The target is the HTH-type transcriptional regulator SarZ: MGDISKDINSKFPNNRIKAFINIKYTANWVSSKENEFFKQYSISSQQFNILRILRGAKKAIKVQTIKDRMIERAPNATRLMDKLCEKDLISRIRCEHDRRVVYIDITKKGESLLEEIDKNLHLDFINNLTEEEATQLSNLLDKIRQ

The starting antibody Fv, with each chain numbered sequentially: VH: QVQLQESGPGLVKPSETLSLTCTVSGFKGIYYHDHWVRQAPGKGLEWLGVIKDFEKPHYNTPFTSRLTISVDTSKNQFSLKLSSVTAADTAVYYCARSLPGSSWHWGQGTLVTVSS VL: EIVLTQSPDFQSVTPKEKVTITCRASQSVRNYLHWYQQKPDQSPKLLIKHATTLASGIPSRFSGSGSGTDFTLTINSLEAEDAATYYCQQDYDDPYTFGQGTKLEIK

Co-folded model of the target and the binder:
Amino acid sequence: MGDISKDINSKFPNNRIKAFINIKYTANWVSSKENEFFKQYSISSQQFNILRILRGAKKAIKVQTIKDRMIERAPNATRLMDKLCEKDLISRIRCEHDRRVVYIDITKKGESLLEEIDKNLHLDFINNLTEEEATQLSNLLDKIRQ
Amino acid sequence: QVQLQESGPGLVKPSETLSLTCTVSGFKGIYYHDHWVRQAPGKGLEWLGVIKDFEKPHYNTPFTSRLTISVDTSKNQFSLKLSSVTAADTAVYYCARSLPGSSWHWGQGTLVTVSS
Amino acid sequence: EIVLTQSPDFQSVTPKEKVTITCRASQSVRNYLHWYQQKPDQSPKLLIKHATTLASGIPSRFSGSGSGTDFTLTINSLEAEDAATYYCQQDYDDPYTFGQGTKLEIK
Repeated sequence: MGDISKDINSKFPNNRIKAFINIKYTANWVSSKENEFFKQYSISSQQFNILRILRGAKKAIKVQTIKDRMIERAPNATRLMDKLCEKDLISRIRCEHDRRVVYIDITKKGESLLEEIDKNLHLDFINNLTEEEATQLSNLLDKIRQ
Repeated sequence: QVQLQESGPGLVKPSETLSLTCTVSGFKGIYYHDHWVRQAPGKGLEWLGVIKDFEKPHYNTPFTSRLTISVDTSKNQFSLKLSSVTAADTAVYYCARSLPGSSWHWGQGTLVTVSS
Repeated sequence: EIVLTQSPDFQSVTPKEKVTITCRASQSVRNYLHWYQQKPDQSPKLLIKHATTLASGIPSRFSGSGSGTDFTLTINSLEAEDAATYYCQQDYDDPYTFGQGTKLEIK
């Protein structure tokens, strides 16, 4: 693992195509590593991001505010929150004035879970890159999207 | 173990810029908050500002025009610059790092004296 | 700005007695209130986080209570090493603020 030509048993016509496929392969590999990590806490990476947003807000906020702050699109945000609520990691607070408005707050249990995750969350595989290499990679990835 | 160490000049002339660096070792978190706090001799603790994760710094109101907090992730350091100092800026300066919503790891503090 | 007012400013106490220090916030900080101990020439040391949770390595004689605007730090059986200045601190809203401090001395 560490050479895409070997990992997928393929030859590439040029370095631009090799880079394109390598980006997609590496993104899936990173996602797999995240899934392995968060599985031990019985949450997904998106649910972790929801909890982080709620902790940062330090008060109950609307569901739409959570959706607006998420880095990744989360079309299933309501289902993700349903599961978090079932685990007592968040609570729902219905607006007294307008019962259609629901506020979400993190629970003490949710804060404790985040503290444990933050203590153990690290990206050891990214440490294979030097700071200079990471800067170059980030710049090149940004260049692709220009 | 997490260790924070302040470094920089202990003496700064009035009207010049106070510049300190905090070097962090033993910290593994991705998401963290970096703080500067000071304590004038015989006085209480005063929070100066924070830089949170990947966000812009937030400064205590009296310092918004004079204070700059910055990060050098390649050296695992964060810095304080306080411009146009006076004798009132004489204090022990502490750096601190915390996980979000968690306890702070404090440096030992460094005395900075503002004097001619 | 949220002002934290501690009471008392100073207290001289006999060993083994119970000590109570209060902190009042000018507006609700929910449970985002923390207690620190500071000895001369040392950095602050966290005692209680989030109003009630004892920090790691802190003796069980320390406890915290309260929420919203009114908070209490309690030392149930004072020991000589507890002579220090105690601060409450809020991180509910910017700017973060500290109480003015409570100096605790041993008779």

All structures and outcomes here are computed predictions, and none has been checked in the lab.

## Step 1: Heavy 31 and 99, light 30 and 96

The heavy chain gets Y to W at position 31 and L to R at 99; the light chain gets R to Y at 30 and Y to E at 96. By the model, this variant is far less likely to bind, so the starting design remains the baseline.

In that baseline, heavy Y31 rests against target F48, R52 and L121, heavy L99 meets target D118 and K119, and light R30 forms a salt bridge with target D105. The variant cannot be placed reliably, leaving the responsible mutation unclear.

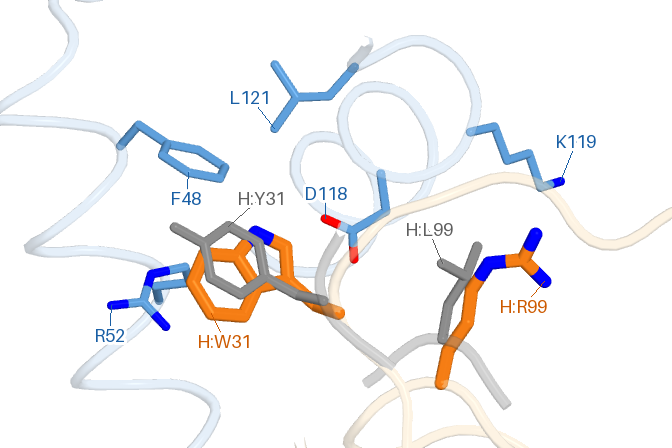
Heavy Y to W at 31 and L to R at 99, with old side chains gray, new ones orange, and target F48, R52, D118, K119 and L121 blue. These views use one predicted model apiece and draw its polar contacts as dashes; the text follows the consensus of the predictions, so the two can differ.

## Step 2: Heavy 28 and 98, light 52 and 92

The mutations are heavy K to S at position 28 and S to N at 98, with light T to S at 52 and Y to F at 92. Predicted binding is essentially unchanged, and none is kept.

The first three positions have little or no target contact. Light F92 lies against target K58 as the tyrosine does, suggesting that the hydroxyl is dispensable.

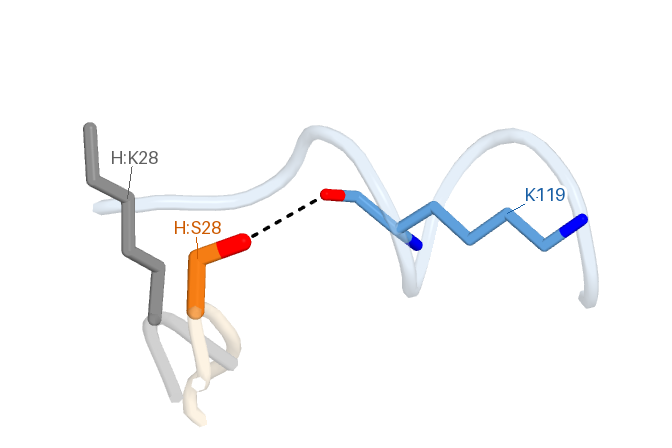
Heavy K to S at 28, with target K119.

## Step 3: Light 30, 32 and 91

The light chain takes R to H at position 30, Y to D at 32 and D to Q at 91. This is predicted to weaken binding greatly, and the baseline stands.

All three original residues contact target K58, and light Y32 also hydrogen-bonds to target E111. Aspartate there would remove the ring and bring two acids together, a plausible penalty, although no dependable structure emerges to show it.

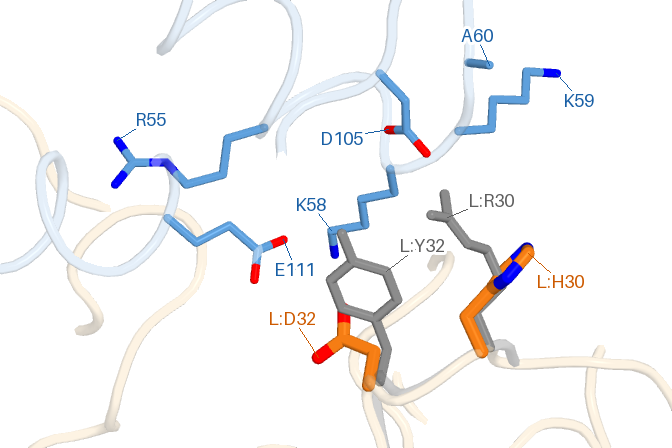
Light Y to D at 32 and R to H at 30, overlaid on the baseline pose near target K58, D105 and E111.

## Step 4: Heavy 30, 33 and 104

With heavy I to L at position 30, H to N at 33 and W to S at 104, the modelled interaction stays about as strong. The baseline is retained.

Heavy L30 keeps the contacts with target L121 and L123 while losing H122, so this hydrophobic patch seems to accept another aliphatic residue. The other two positions make no lasting contact before or after.

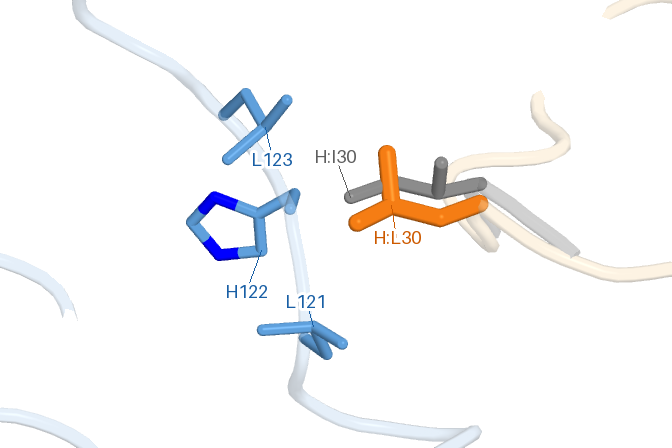
Heavy I to L at 30, with target L121, H122 and L123.

## Step 5: Heavy 28, 29 and 101

Next come heavy K to R at position 28, G to V at 29 and G to N at 101. The modelled interface deteriorates sharply, and the mutations are dropped.

The original residues only graze the target and the variant has no trustworthy placement, so contacts do not explain this. Replacing glycines may restrict conformations that the loops need.

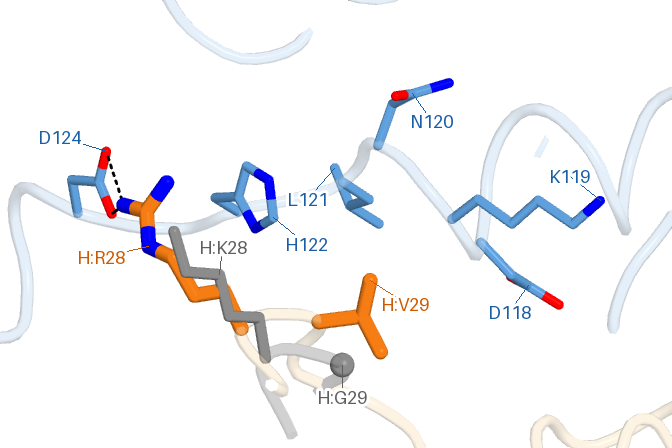
Heavy G to V at 29 and K to R at 28, near target D118, L121 and H122.

## Step 6: Heavy 53 and 100, light 96

Heavy D to E at position 53 and P to V at 100, with light Y to I at 96, make binding much less likely by the model. Nothing carries forward.

In the baseline, heavy D53 pairs with target R52, while heavy P100 sits against target R55 and hydrogen-bonds to it through the backbone. A longer acid or an altered CDR-H3 could disturb these arginine contacts, but the new pose is too uncertain to tell.

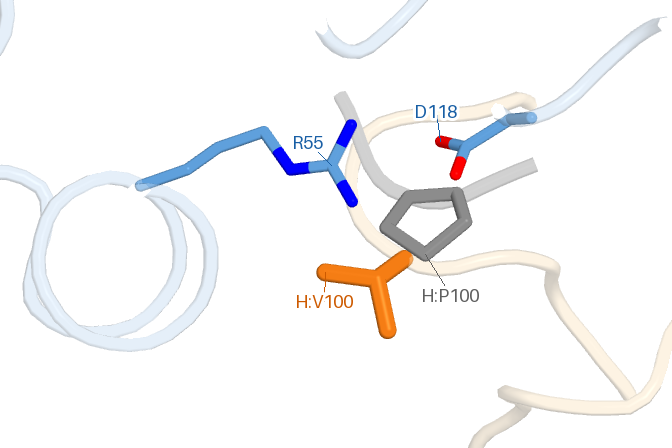
Heavy P to V at 100, with target R55 and D118.

## Step 7: Heavy 99, light 52 and 92

This step combines heavy L to W at position 99 with light T to D at 52 and Y to A at 92. The modelled interface improves, and all three enter the baseline.

Heavy W99 keeps leucine's contacts with target D118 and K119 and adds a hydrogen bond to the D118 backbone, which a leucine side chain cannot donate. Light D52 turns a glancing contact with target K108 into a salt bridge. Light A92 largely lets go of target K58, but neighbouring light D91 gains a salt bridge to it. Any of these could contribute.

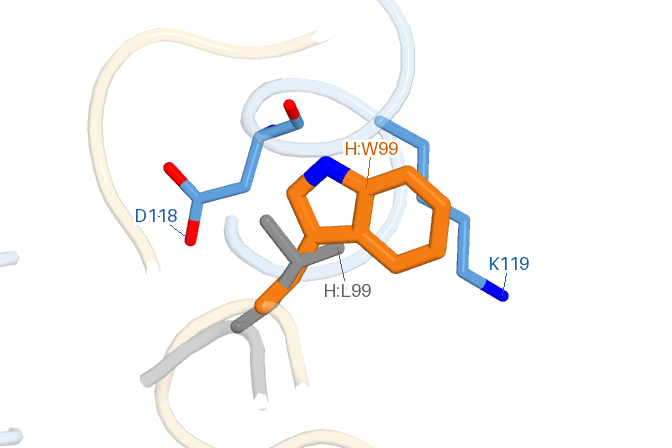
Heavy L to W at 99, with target D118 and K119.

## Step 8: Heavy 29, 53 and 102, light 30

The heavy mutations are G to R at position 29, D to S at 53 and S to R at 102, alongside light R to Y at 30. The modelled interaction gets much weaker, so they are discarded.

No reliable complex results. The set removes the charges that pair with target R52 and D105 and replaces a small hydrogen-bonding partner of target E115 with a bulky one, so both lost pairing and crowding are possible causes.

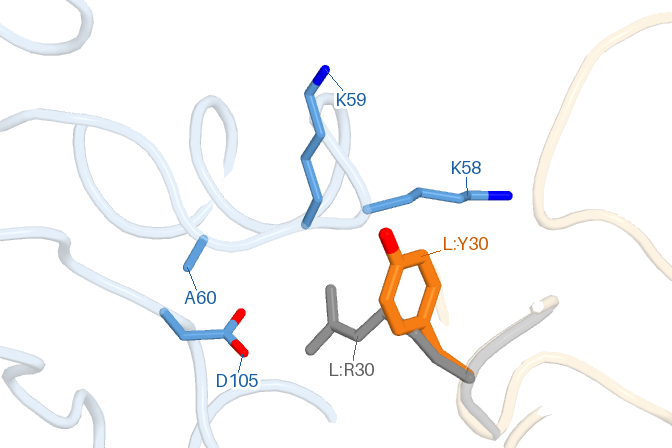
Light R to Y at 30, superimposed on the baseline pose near target K58 and D105.

## Step 9: Heavy 30, light 30 and 31

Heavy I to V at position 30 comes with light R to K at 30 and N to F at 31. Together they are predicted to strengthen binding, and this becomes the baseline.

Where light N31 only brushes target K108, F31 lies across target T107, K108 and E111. Even charged side chains offer carbon surfaces to a ring, which may explain the gain. Light Y32 and H50 also settle against target E111.

Heavy V30 still meets target L121 and L123. Light K30 keeps the salt bridge to target D105, though not the hydrogen bond to K58. Heavy-chain contacts with target F48 and E131 are lost, as is the salt bridge to R52.

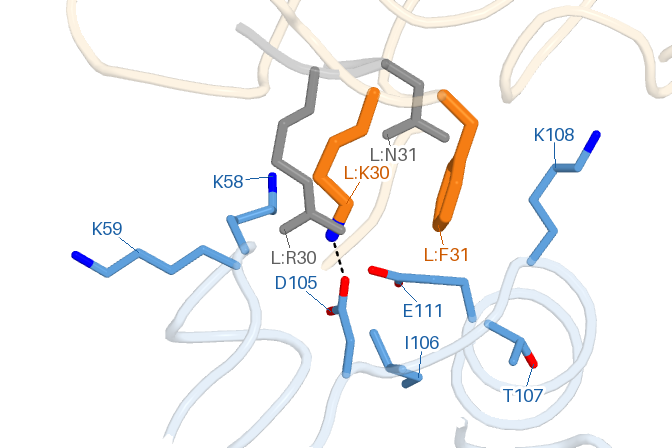
Light R to K at 30 and N to F at 31, near target D105, T107, K108 and E111.

## Step 10: Heavy 29, 30 and 99, light 31

Here the heavy chain gets G to N at position 29, V to Y at 30 and W to Y at 99, and the light chain F to Q at 31. Binding becomes far less likely by the model, and the baseline holds.

The two recently added aromatics are replaced, and tyrosine may be too large for the spot beside target L121 and L123. Without a credible pose, these remain guesses.

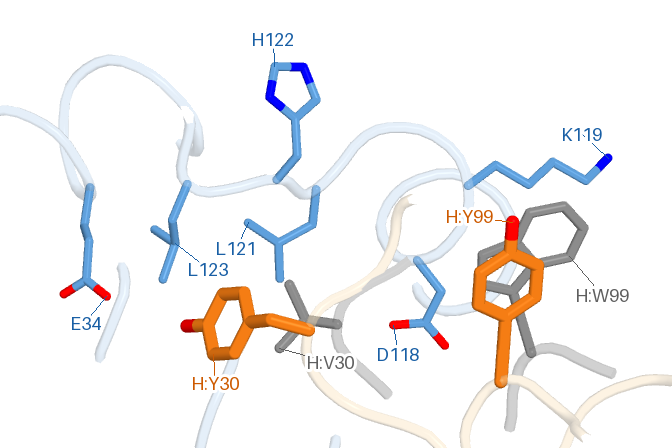
Heavy V to Y at 30 and W to Y at 99, near target D118, K119, L121 and L123.

## Step 11: Light 31, 49, 50 and 52

The light chain receives F to E at position 31, K to Y at 49, H to E at 50 and D to E at 52. A large weakening of binding is predicted, and the set is rejected.

Light F31 and H50 both touch target E111, so glutamates there probably repel it. Tyrosine also cannot reproduce the salt bridge from light framework residue K49 to target E115. The variant's own contacts are unresolved.

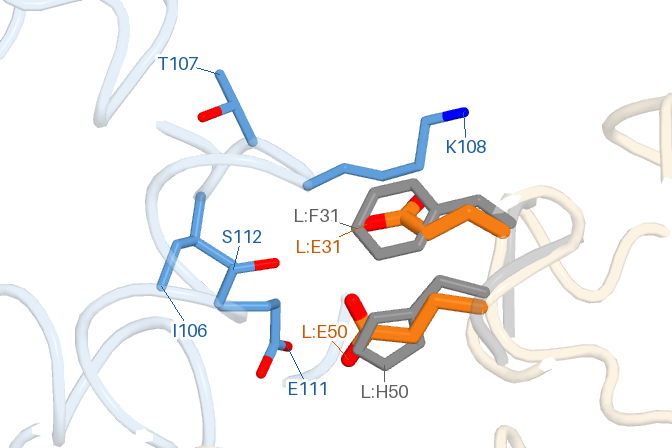
Light F to E at 31 and H to E at 50, laid over the baseline pose near target T107, K108 and E111.

## Step 12: Heavy 54, 55, 100 and 104

The heavy chain takes F to G at position 54, E to G at 55, P to S at 100 and W to D at 104. The modelled interaction gets stronger, and all four join the baseline.

Local contacts do not account for this. Heavy positions 54 and 55 stay off the target, heavy S100 loses proline's hold on target R55, and heavy D104 approaches the like-charged target E115. Heavy W99 also loses its hydrogen bond.

Elsewhere, heavy Y31 regains target F48, heavy D53 recovers its salt bridge to target R52, and light K49 adds packing against target E115. The loops may be seating differently.

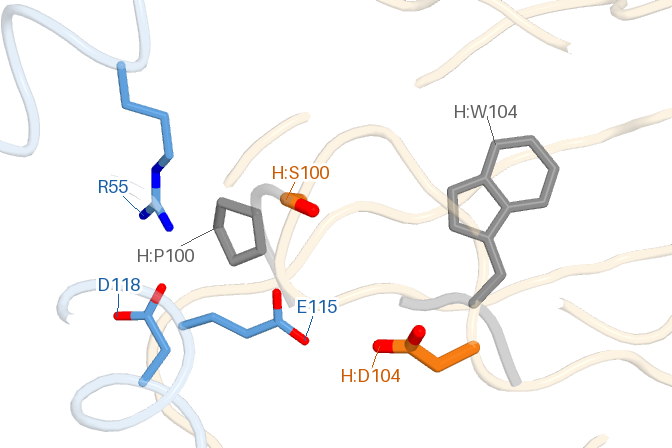
Heavy P to S at 100 and W to D at 104, with target R55, E115 and D118.

## Step 13: Heavy 30 and 31, light 32

With heavy V to M at position 30 and Y to Q at 31, plus light Y to M at 32, the modelled interface deteriorates severely. The baseline is unchanged.

The model finds no convincing arrangement. A likely cause is the loss of both rings: heavy Y31 against target F48, R52 and L121, and light Y32 against target K58 and E111.

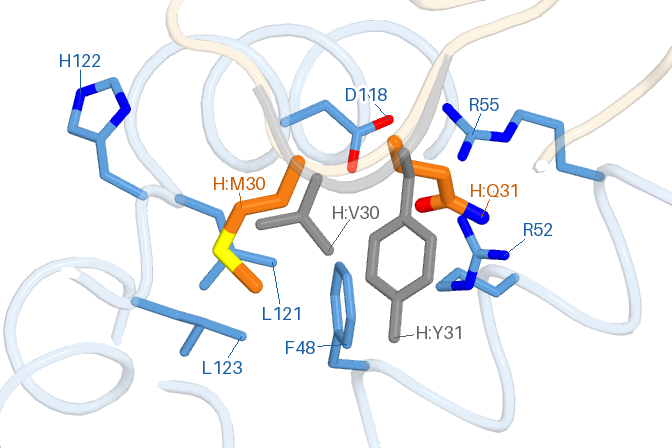
Heavy Y to Q at 31 and V to M at 30, overlaid on the baseline pose near target F48, R52, L121 and L123.

## Step 14: Heavy 31, light 31 and 92

Heavy Y to D at position 31 accompanies light F to M at 31 and A to Q at 92. The modelled interaction is far weaker, and none is adopted.

Heavy D31 forms salt bridges with target R52 and R55, but gives up F48 and L121 and sits near the acidic D118. Heavy D53 loses its own bridge to target R52, heavy V30 trades target H122 and L123 for a backbone hydrogen bond to D118, and light M31 misses target T107. The new polar contacts apparently cannot repay these losses.

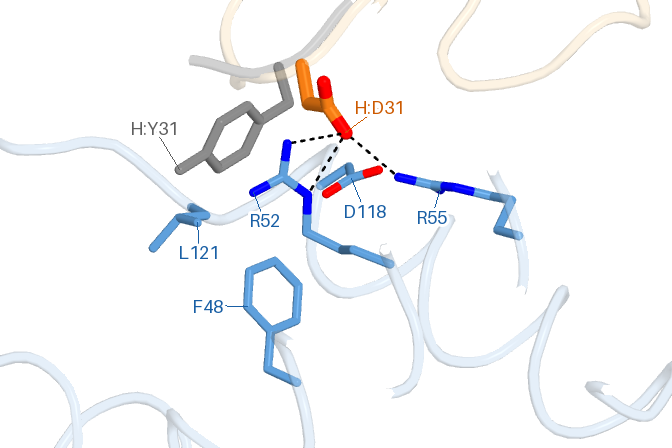
Heavy Y to D at 31, with target F48, R52, R55, D118 and L121.

## Step 15: Heavy 99 and 104, light 31

The mutations are heavy W to L at position 99 and D to S at 104, with light F to Y at 31. They are predicted to weaken binding and are left out.

Heavy L99 keeps target K119 but loses D118, and light Y31 keeps target K108 and E111 but loses T107. Light K30 and H50 also shed contacts. This seems to outweigh removing an acid near target E115 and gaining heavy-chain contacts with target E131.

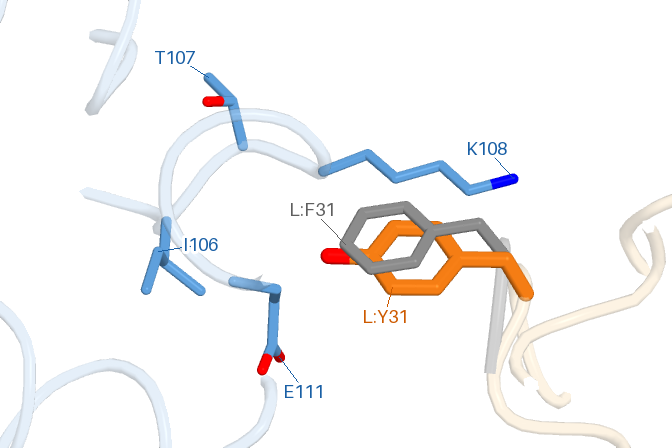
Light F to Y at 31, with target I106, T107, K108 and E111.

## Step 16: Light 30, 53 and 96

The light chain gets K to E at position 30, T to Y at 53 and Y to Q at 96. By the model it is much less likely to bind, so the baseline stays.

In this baseline, light K30 pairs with target D105 and hydrogen-bonds to the target K58 backbone, while the other two positions make only marginal contact. Charge reversal is the natural suspect, though the variant cannot be positioned with confidence.

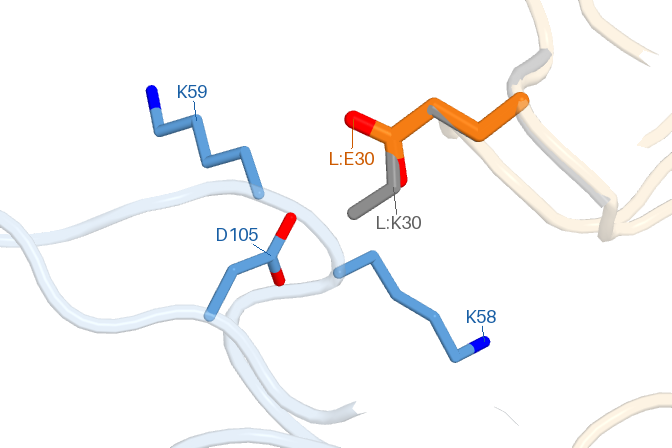
Light K to E at 30, placed on the baseline pose with target K58, K59 and D105.

## What the predictions favor

The best design carries the mutations from steps 7, 9 and 12: VH: QVQLQESGPGLVKPSETLSLTCTVSGFKGVYYHDHWVRQAPGKGLEWLGVIKDGGKPHYNTPFTSRLTISVDTSKNQFSLKLSSVTAADTAVYYCARSWSGSSDHWGQGTLVTVSS VL: EIVLTQSPDFQSVTPKEKVTITCRASQSVKFYLHWYQQKPDQSPKLLIKHADTLASGIPSRFSGSGSGTDFTLTINSLEAEDAATYYCQQDADDPYTFGQGTKLEIK

By the model it is far more likely to bind than the start, and its interface is predicted with moderate confidence.

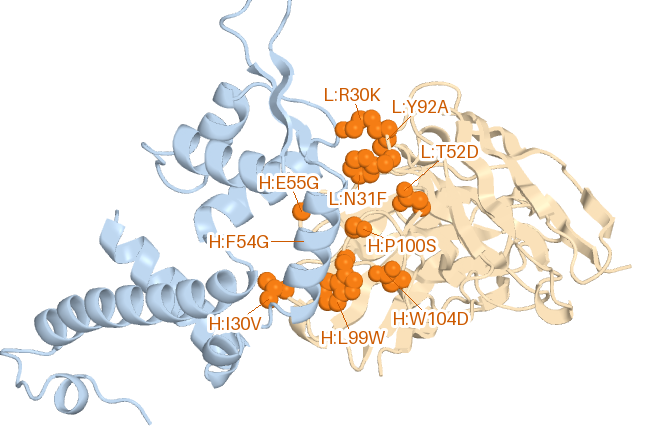
The final complex, with the target pale blue, the binder pale orange and side chains that differ from the start as orange spheres.

Because every step changes several residues, individual preferences are inferences. On the heavy chain, the predictions favor a branched aliphatic residue at 30 against target L121 and L123, tyrosine at 31 against target F48, R52 and L121, and tryptophan at 99 over target D118 and K119. On the light chain, they favor F31 and Y32 covering the target surface around K58, T107, K108 and E111.

Matched charges surround this packing: heavy D53 with target R52, and light K30, K49, D52 and D91 with target D105, E115, K108 and K58, respectively. The predictions argue against placing acids beside target D105 or E111, replacing heavy G29, or trading the central aromatic rings for smaller polar side chains, even ones that offer a salt bridge.